Side-chain substitutions in a minibinder against a Tll0287-like domain

The surface covered by the binder spanned a helical face and an adjoining strand and loop of the target, a Tll0287-like domain-containing protein from a Flavobacteriales bacterium. The binder was a 65-residue chain with three helices. All structures and changes in binding were computed, and none was confirmed by measurement.

Target sequence: MRHLFATAALTALLASCTAPEAPFDEAAAIQRGQGIAKATFQQLSTRLQGAMAEGGPPGALGYCSVAALPLVDSLSAVQGVRIKRTSDRLRAPHDAPDADERRRLDQVLAMLAEGAKPIDIPPQALVLGDSIAFYQPILINMPNCLKCHGTPGLEVDSATSAMLARKYPGDKATGYAVGDFRGLWSIRWKR

Starting binder sequence: EYSEAFEELFAEFAAKWNEFFEEFDEEGGMDENDLQQFMYEKMRDEFPDADEEDMLDVMAVFFPN

Structure prediction before any mutation:
Amino acid sequence: MRHLFATAALTALLASCTAPEAPFDEAAAIQRGQGIAKATFQQLSTRLQGAMAEGGPPGALGYCSVAALPLVDSLSAVQGVRIKRTSDRLRAPHDAPDADERRRLDQVLAMLAEGAKPIDIPPQALVLGDSIAFYQPILINMPNCLKCHGTPGLEVDSATSAMLARKYPGDKATGYAVGDFRGLWSIRWKR
Amino acid sequence: EYSEAFEELFAEFAAKWNEFFEEFDEEGGMDENDLQQFMYEKMRDEFPDADEEDMLDVMAVFFPN
Repeated sequence: MRHLFATAALTALLASCTAPEAPFDEAAAIQRGQGIAKATFQQLSTRLQGAMAEGGPPGALGYCSVAALPLVDSLSAVQGVRIKRTSDRLRAPHDAPDADERRRLDQVLAMLAEGAKPIDIPPQALVLGDSIAFYQPILINMPNCLKCHGTPGLEVDSATSAMLARKYPGDKATGYAVGDFRGLWSIRWKR
Repeated sequence: EYSEAFEELFAEFAAKWNEFFEEFDEEGGMDENDLQQFMYEKMRDEFPDADEEDMLDVMAVFFPN
């Protein structure tokens, strides 16, 4: 009797205290990553509206100058979440891809080279060390984006080209068309 | 240098941004690419007399890829 009682009690306690971590759920991670990106964009837009209420909208040349970078970094202060936008064709050097971001960018470029349409490139989430990494494609969605990202001497006028060359001397983010793949949301949180 | 028409459109759209964003969210919208299309359509529907170039310029301010 004493052996059976002790074994049963110990087994129940150990099972309760040592339950394994749940298997990785990619769909749930994608939903969370998309929710974080959406909430981040709304917070950026709210702060942008506040700034514009005080100083008015930026000039036409100003909106090509990725003014949101420092704001995205400050909003990454949500505990355990790192929020970034990256690309294989950088405008701002700050957005340079890390090793796993480069891996996903290369996968996307290979899919495009095989004839995939940019709109059909799926989001991805994966376990990366002790974290979850989430990647969401960013596209050139509107014709007016081409004022900043189109062909120099066509959609990108000479004043804009001169400003971009001055502010971003290594700029690679021109020559796009509507529908093109621009880059990735890159969001990470601790598992 | 912005026209008076652009500045009026910008101010009115900015004032409705949170309302439109809540609609996008309630419809289950998650993707920024879909959000851009949604916001352009809301602006066009809400301000049908606005010039298309002014609408696209407002979009460029809010979505500075």

Each trial was made from, and compared with, the best design so far. All substitutions were in the binder.

1. The predicted effect of p.Tyr2His + p.Ala60Ser was that binding became neither stronger nor weaker. Near the binder's N-terminus, His2 kept tyrosine's contact with target Pro57 and backbone hydrogen bond to Pro58, but lost Gly59. In helix 3, Ser60 lay against target Tyr63 as alanine had. The starting design was retained.

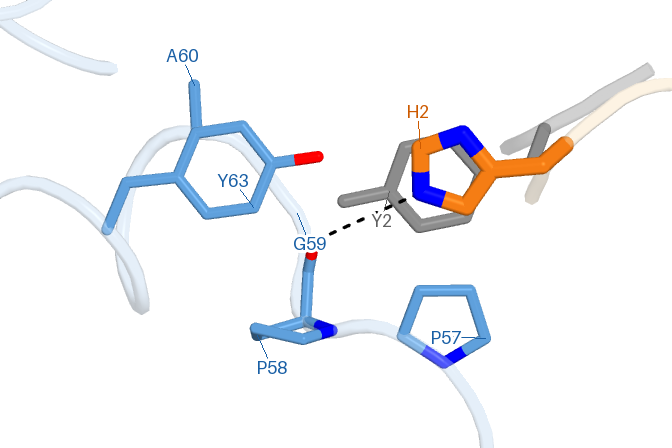
The p.Tyr2His site with target Pro57, Pro58 and Gly59, showing the old side chain in gray, the new in orange and target residues in blue. These views use one predicted model apiece and draw its polar contacts as dashes; the text counts only contacts that most of the models share.

2. The p.Asn33Glu substitution greatly reduced predicted affinity. In helix 2, Asn33 had hydrogen-bonded to target Asn141 and to the backbone of Pro137 and Leu139. The variant could not be placed reliably, but glutamate is longer and lacks the amide's hydrogen-bond donor, so it probably could not reproduce this network.

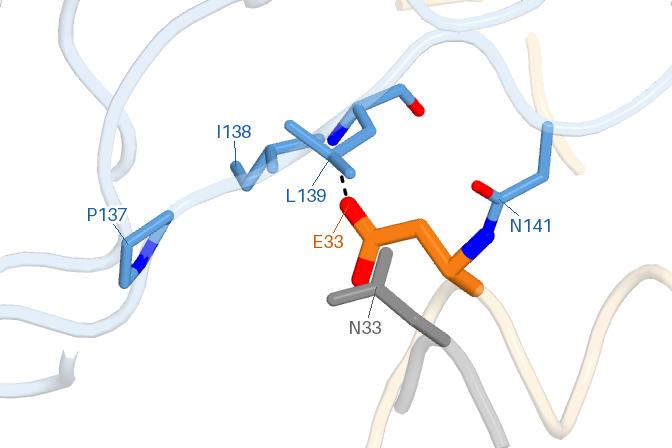
The p.Asn33Glu site with target Pro137, Leu139 and Asn141.

3. With p.Asn33Met, the binder was expected to hold the target more loosely. Its placement was again uncertain. Since an uncharged replacement also fared poorly, the position appeared to need asparagine's short, polar amide.

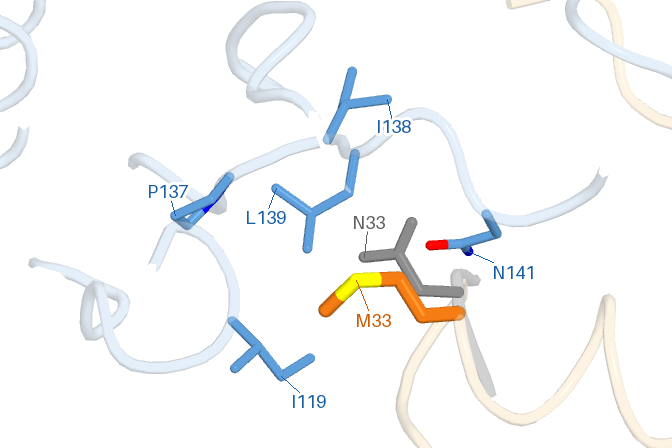
The p.Asn33Met site with target Pro137, Leu139 and Asn141.

4. For p.Glu32Trp, modelled binding stayed where it was. At the start of helix 2, tryptophan kept glutamate's packing against target Phe41 and Trp185 and reached Ile138, but lost the hydrogen bond to Trp185. Binder Asp31 gained one to target Gln136. Gains and losses may have cancelled, and the substitution was not kept.

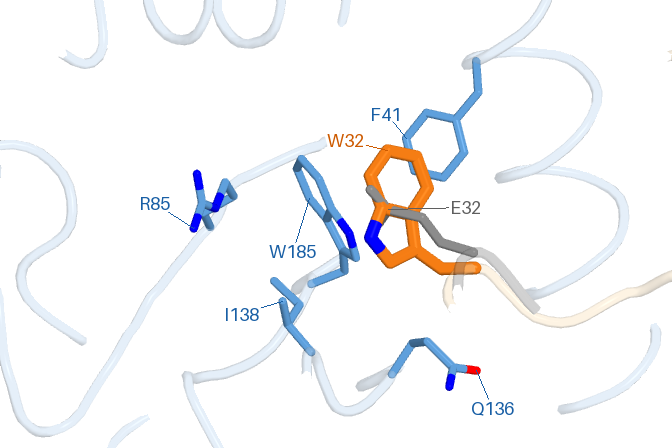
The p.Glu32Trp site with target Phe41, Ile138 and Trp185.

5. The p.Tyr40Glu variant was predicted to bind far more loosely than the best design so far. Tyr40, in helix 2, had rested on target Met142. No dependable model of the complex emerged, but a carboxylate would be a poor substitute for an aromatic ring against this nonpolar side chain.

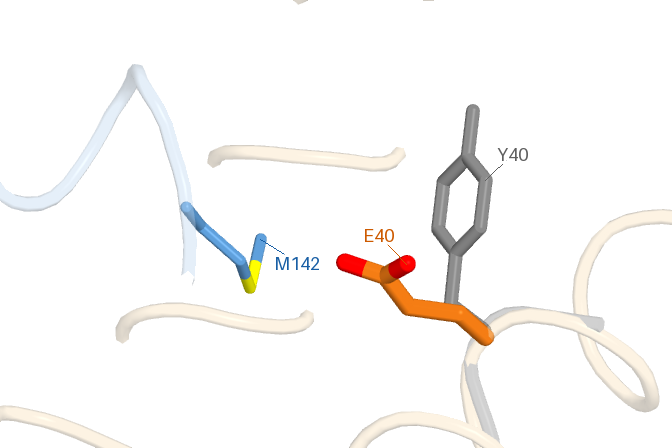
The p.Tyr40Glu site with target Met142.

6. The computed effect of p.Asn18Tyr + p.Gln36Leu + p.Met59Tyr was much weaker binding. Asn18 in helix 1 had hydrogen-bonded to target Gln42, Gln36 in helix 2 had lain against target Asn141, and Met59 in helix 3 had grazed target Met142. The new arrangement was unresolved, and the loss could not be assigned to any one substitution.

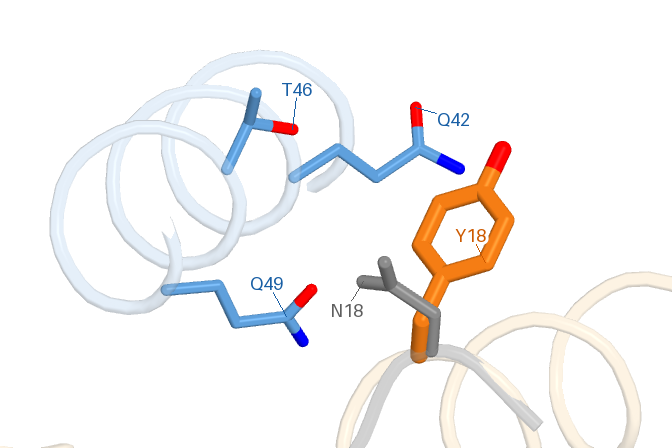
The p.Asn18Tyr site with target Gln42, Thr46 and Gln49.

7. The p.Asn65Trp substitution enhanced predicted affinity. The C-terminal asparagine had hydrogen-bonded to target His149 and the Leu139 backbone. Tryptophan lost the latter bond but packed against target Arg85, Thr86, Asp95, Ile138, Arg182 and Gly183, and hydrogen-bonded to Asp95, while its backbone bonded to His149 and Arg182. The indole, a broad ring with a donor nitrogen, seemed well suited to this partly polar site. The variant became the best design so far.

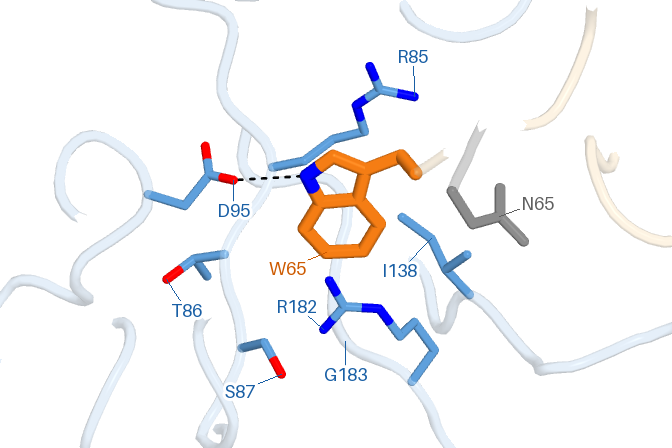
The p.Asn65Trp site with target Arg85, Thr86, Asp95, Ile138, Arg182 and Gly183.

8. With p.Gln36Met, the binder was predicted to bind more loosely. In the best design so far, Gln36 touched target Met142 and hydrogen-bonded to Asn144. Methionine packed against target Asn141 and Met142 but made no such bond, suggesting that the amide mattered. Binder Tyr2 and Phe6 also lost contact with target Pro57.

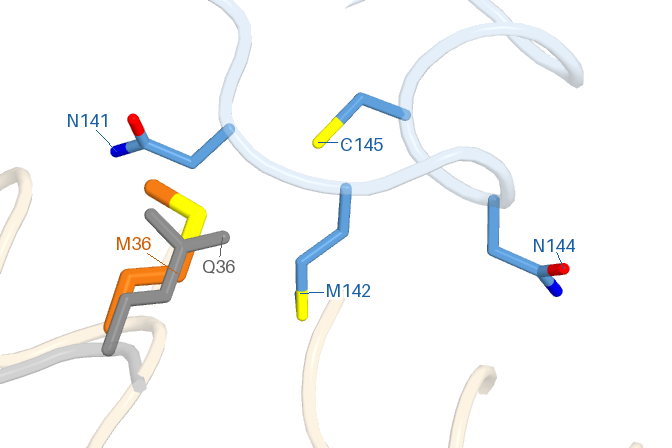
The p.Gln36Met site with target Asn141, Met142 and Asn144.

9. For p.Glu32Pro, modelled binding improved, and the substitution was carried forward. Proline gave up glutamate's contacts with target Phe41 and Trp185 and lay against Gln136. Binder Asp31 gained a hydrogen bond to target Gln136, and binder Gln36 one to target Asn141. The Asp31 bond had also appeared in trial 4 without benefit, so the gain may instead have reflected proline's ability to stiffen the first turn of a helix.

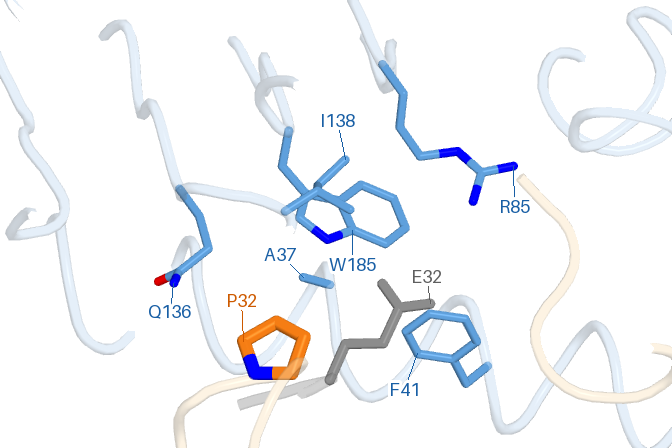
The p.Glu32Pro site with target Phe41, Gln136 and Trp185.

10. The p.Phe6Asn + p.Leu56Tyr variant was computationally indistinguishable from the best design so far. Position 6, in helix 1, had no persistent target contact before or after. In helix 3, Tyr56 kept leucine's contacts with target Pro143 and Asn144 and added Lys147, without evident benefit. Neither substitution was kept.

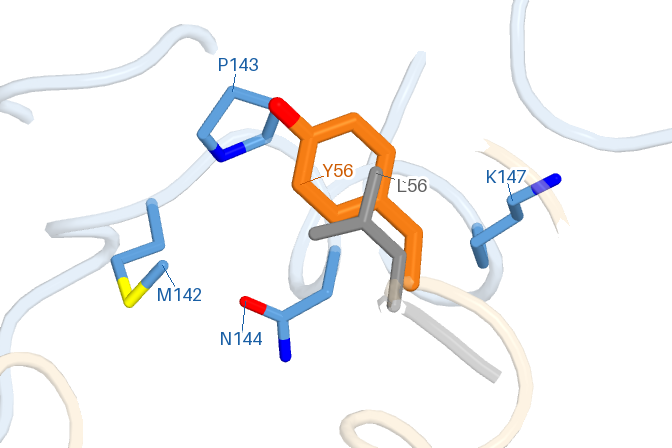
The p.Leu56Tyr site with target Pro143, Asn144 and Lys147.

11. The predicted effect of p.Tyr2Trp + p.Met30Val + p.Met59Ser was much weaker binding. Trp2 reached target Leu61, whereas tyrosine had by then lacked a stable partner. Val30, in the loop before helix 2, kept target Gln34 but lost Gln31, and Ser59 lost methionine's contact with target Met142. Reduced packing by the smaller side chains was a plausible cause, although none was tested alone.

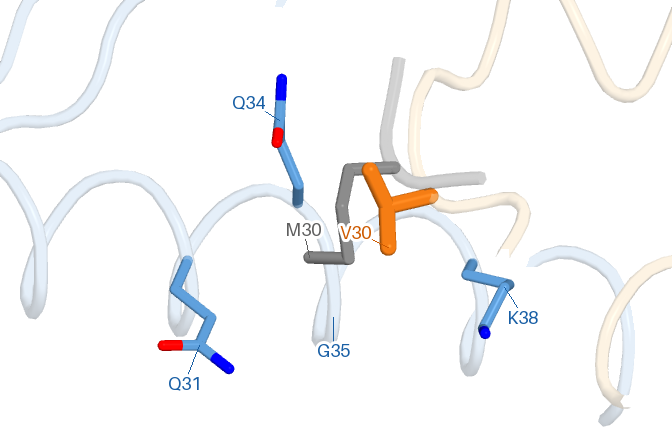
The p.Met30Val site with target Gln31 and Gln34.

12. The p.Asp31Asn substitution reduced predicted affinity. Both side chains hydrogen-bonded to target Gln136, so the contacts did not explain the result. Aspartate often stabilizes the start of a helix, and its charge may have served that role just before helix 2.

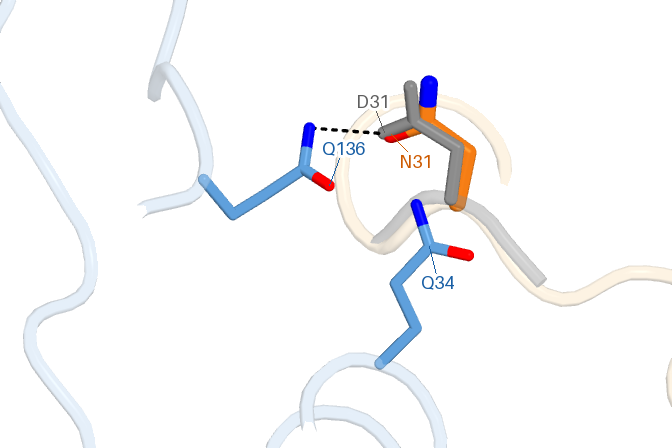
The p.Asp31Asn site with target Gln34 and Gln136.

13. With p.Pro32Leu + p.Trp65Glu, the binder was expected to bind more loosely. Leu32 exchanged target Gln136 for Ala37, Lys38, Phe41 and Trp185. Glu65 formed a salt bridge with target Arg182, but lost the indole's broad packing and approached the like-charged Asp95. The pair removed both earlier improvements, so their separate costs were unknown.

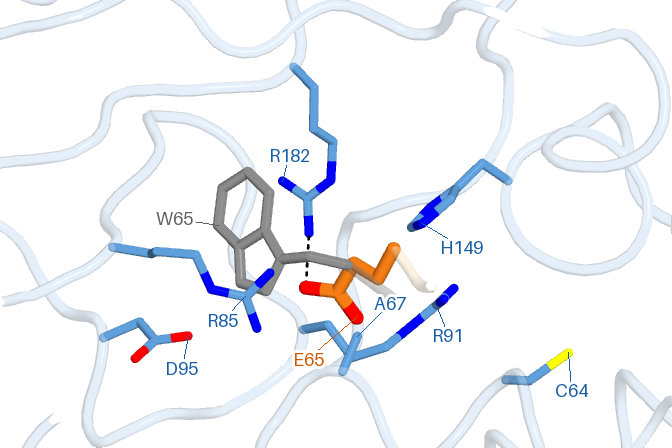
The p.Trp65Glu site with target Arg85, Asp95, His149 and Arg182.

14. For p.Ala14Met + p.Phe24Glu + p.Asn33Asp, modelled binding became far worse, and the binder's position was uncertain. In helix 1, Ala14 had touched target Gln49 and Phe24 had rested on target Lys38. Aspartate at binder position 33 could not donate asparagine's hydrogen bonds to the target backbone. That fitted trials 2 and 3, although the other substitutions may have contributed.

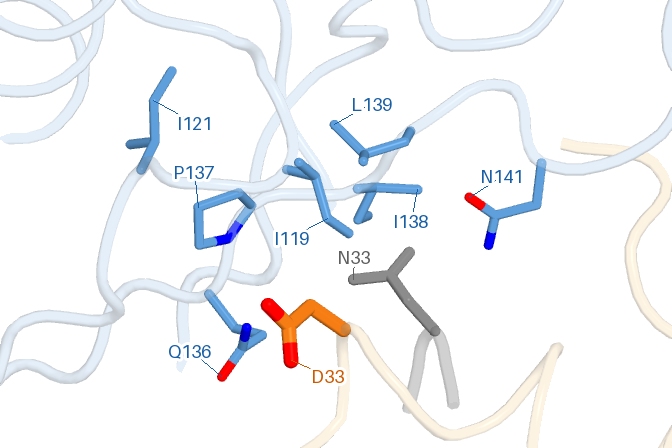
The p.Asn33Asp site with target Pro137, Leu139 and Asn141.

15. The p.Ala60Leu variant was predicted to bind about as tightly as the best design so far. Leucine packed against target Tyr63 and Asn144, which alanine had only brushed. The added contact apparently counted for little, and the variant was set aside.

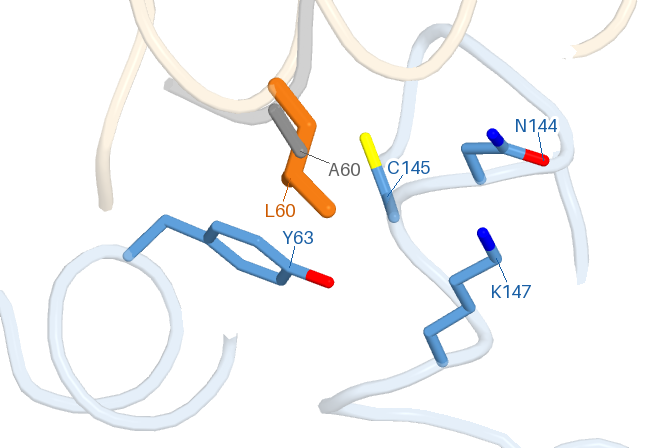
The p.Ala60Leu site with target Tyr63 and Asn144.

16. The computed effect of p.Glu7Gln + p.Ala14Leu + p.Met30Gln was stronger binding, and all three were carried forward. In helix 1, Gln7 kept the contact with target Pro57, while Leu14 extended beyond target Gln49 to the nonpolar Leu48 and Met52. Gln30 kept target Gln34 but lost Gln31, and binder Asn18 gained a hydrogen bond to target Gln49. Leucine's added packing offered a plausible explanation, but was not isolated.

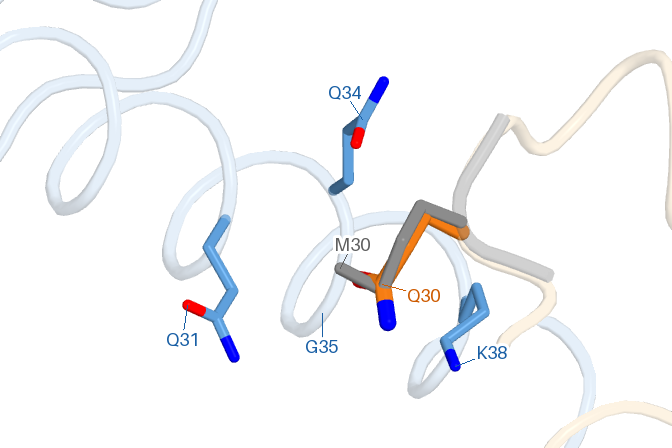
The p.Met30Gln site with target Gln31 and Gln34.

17. The p.Gln37Ile + p.Ala60Leu substitutions enhanced predicted affinity and were both kept. Ile37, in helix 2, packed against target Asn141, which glutamine had scarcely reached, and Leu60 did likewise at target Asn144. Binder Trp65 also regained contact with target Thr86 and its hydrogen bond to Asp95. Leu60 had been neutral in trial 15, hinting at a role for Ile37, but the background differed and the two may have acted together.

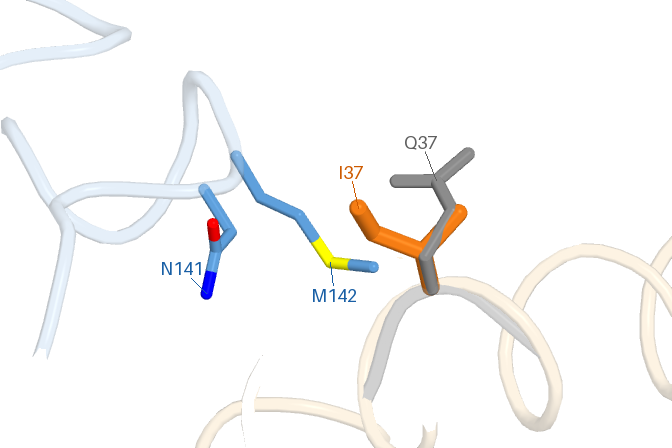
The p.Gln37Ile site with target Asn141 and Met142.

18. With p.Phe24Trp, the binder was predicted to bind more loosely, and the substitution was dropped. Both rings lay against target Lys38. Binder Trp17 lost its contact with target Phe41, although binder Pro32 gained one, so the larger ring may have disturbed the neighbouring packing.

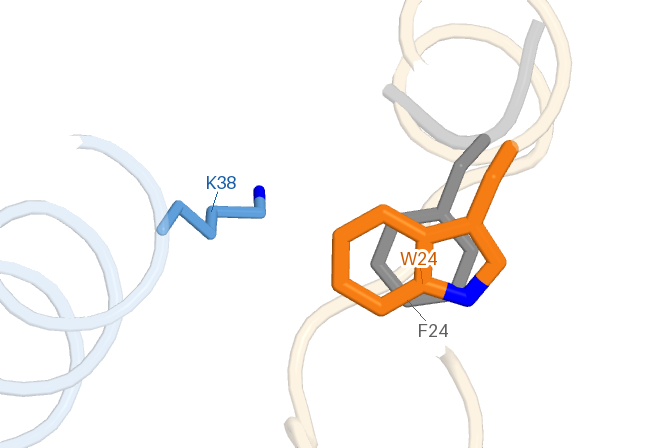
The p.Phe24Trp site with target Lys38.

The best design overall came from trial 17 and carried p.Glu7Gln + p.Ala14Leu + p.Met30Gln + p.Glu32Pro + p.Gln37Ile + p.Ala60Leu + p.Asn65Trp. Its interface was modelled with confidence, and its predicted binding was far better than that of the starting design.

Final binder sequence: EYSEAFQELFAEFLAKWNEFFEEFDEEGGQDPNDLQIFMYEKMRDEFPDADEEDMLDVMLVFFPW

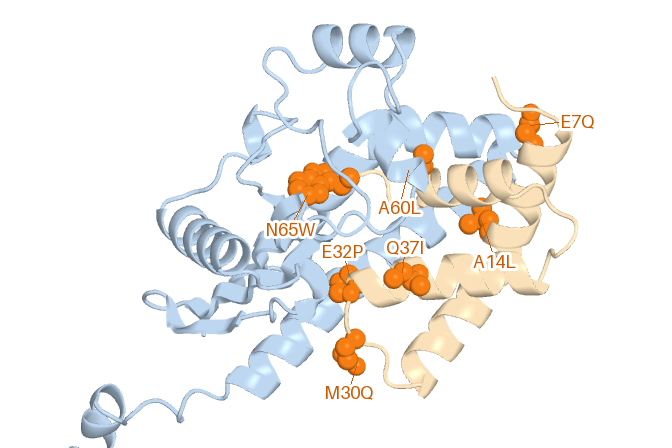
The final complex, with the target in pale blue, the binder in pale orange and side chains differing from the start as orange spheres.

The predictions favored a binder with short amides facing the target's strand and loop: Asn33 for the backbone of target Pro137 and Leu139, and Gln36 for target Asn141. They also favored Tyr40 over target Met142, Asp31 and Pro32 at the start of helix 2 beside target Gln136, and Trp65 between target Arg85, Ile138 and Arg182. Nonpolar Leu14, Ile37 and Leu60 were favored only as parts of combinations. Binder Trp17 and Phe21 covered the target helix bearing Phe41 and Gln42, and salt bridges joined binder Asp25 to target Lys38 and binder Glu53 and Asp57 to target Lys147, though these positions were never varied.

The predictions argued against replacing binder Asn33, or placing glutamate at position 40, methionine at 36, asparagine at 31 or tryptophan at 24. Added bulk alone, as with Trp32 or Leu60, brought no computed gain: this target appeared to reward extra packing mainly where it also preserved the hydrogen bonds along its strand and loop.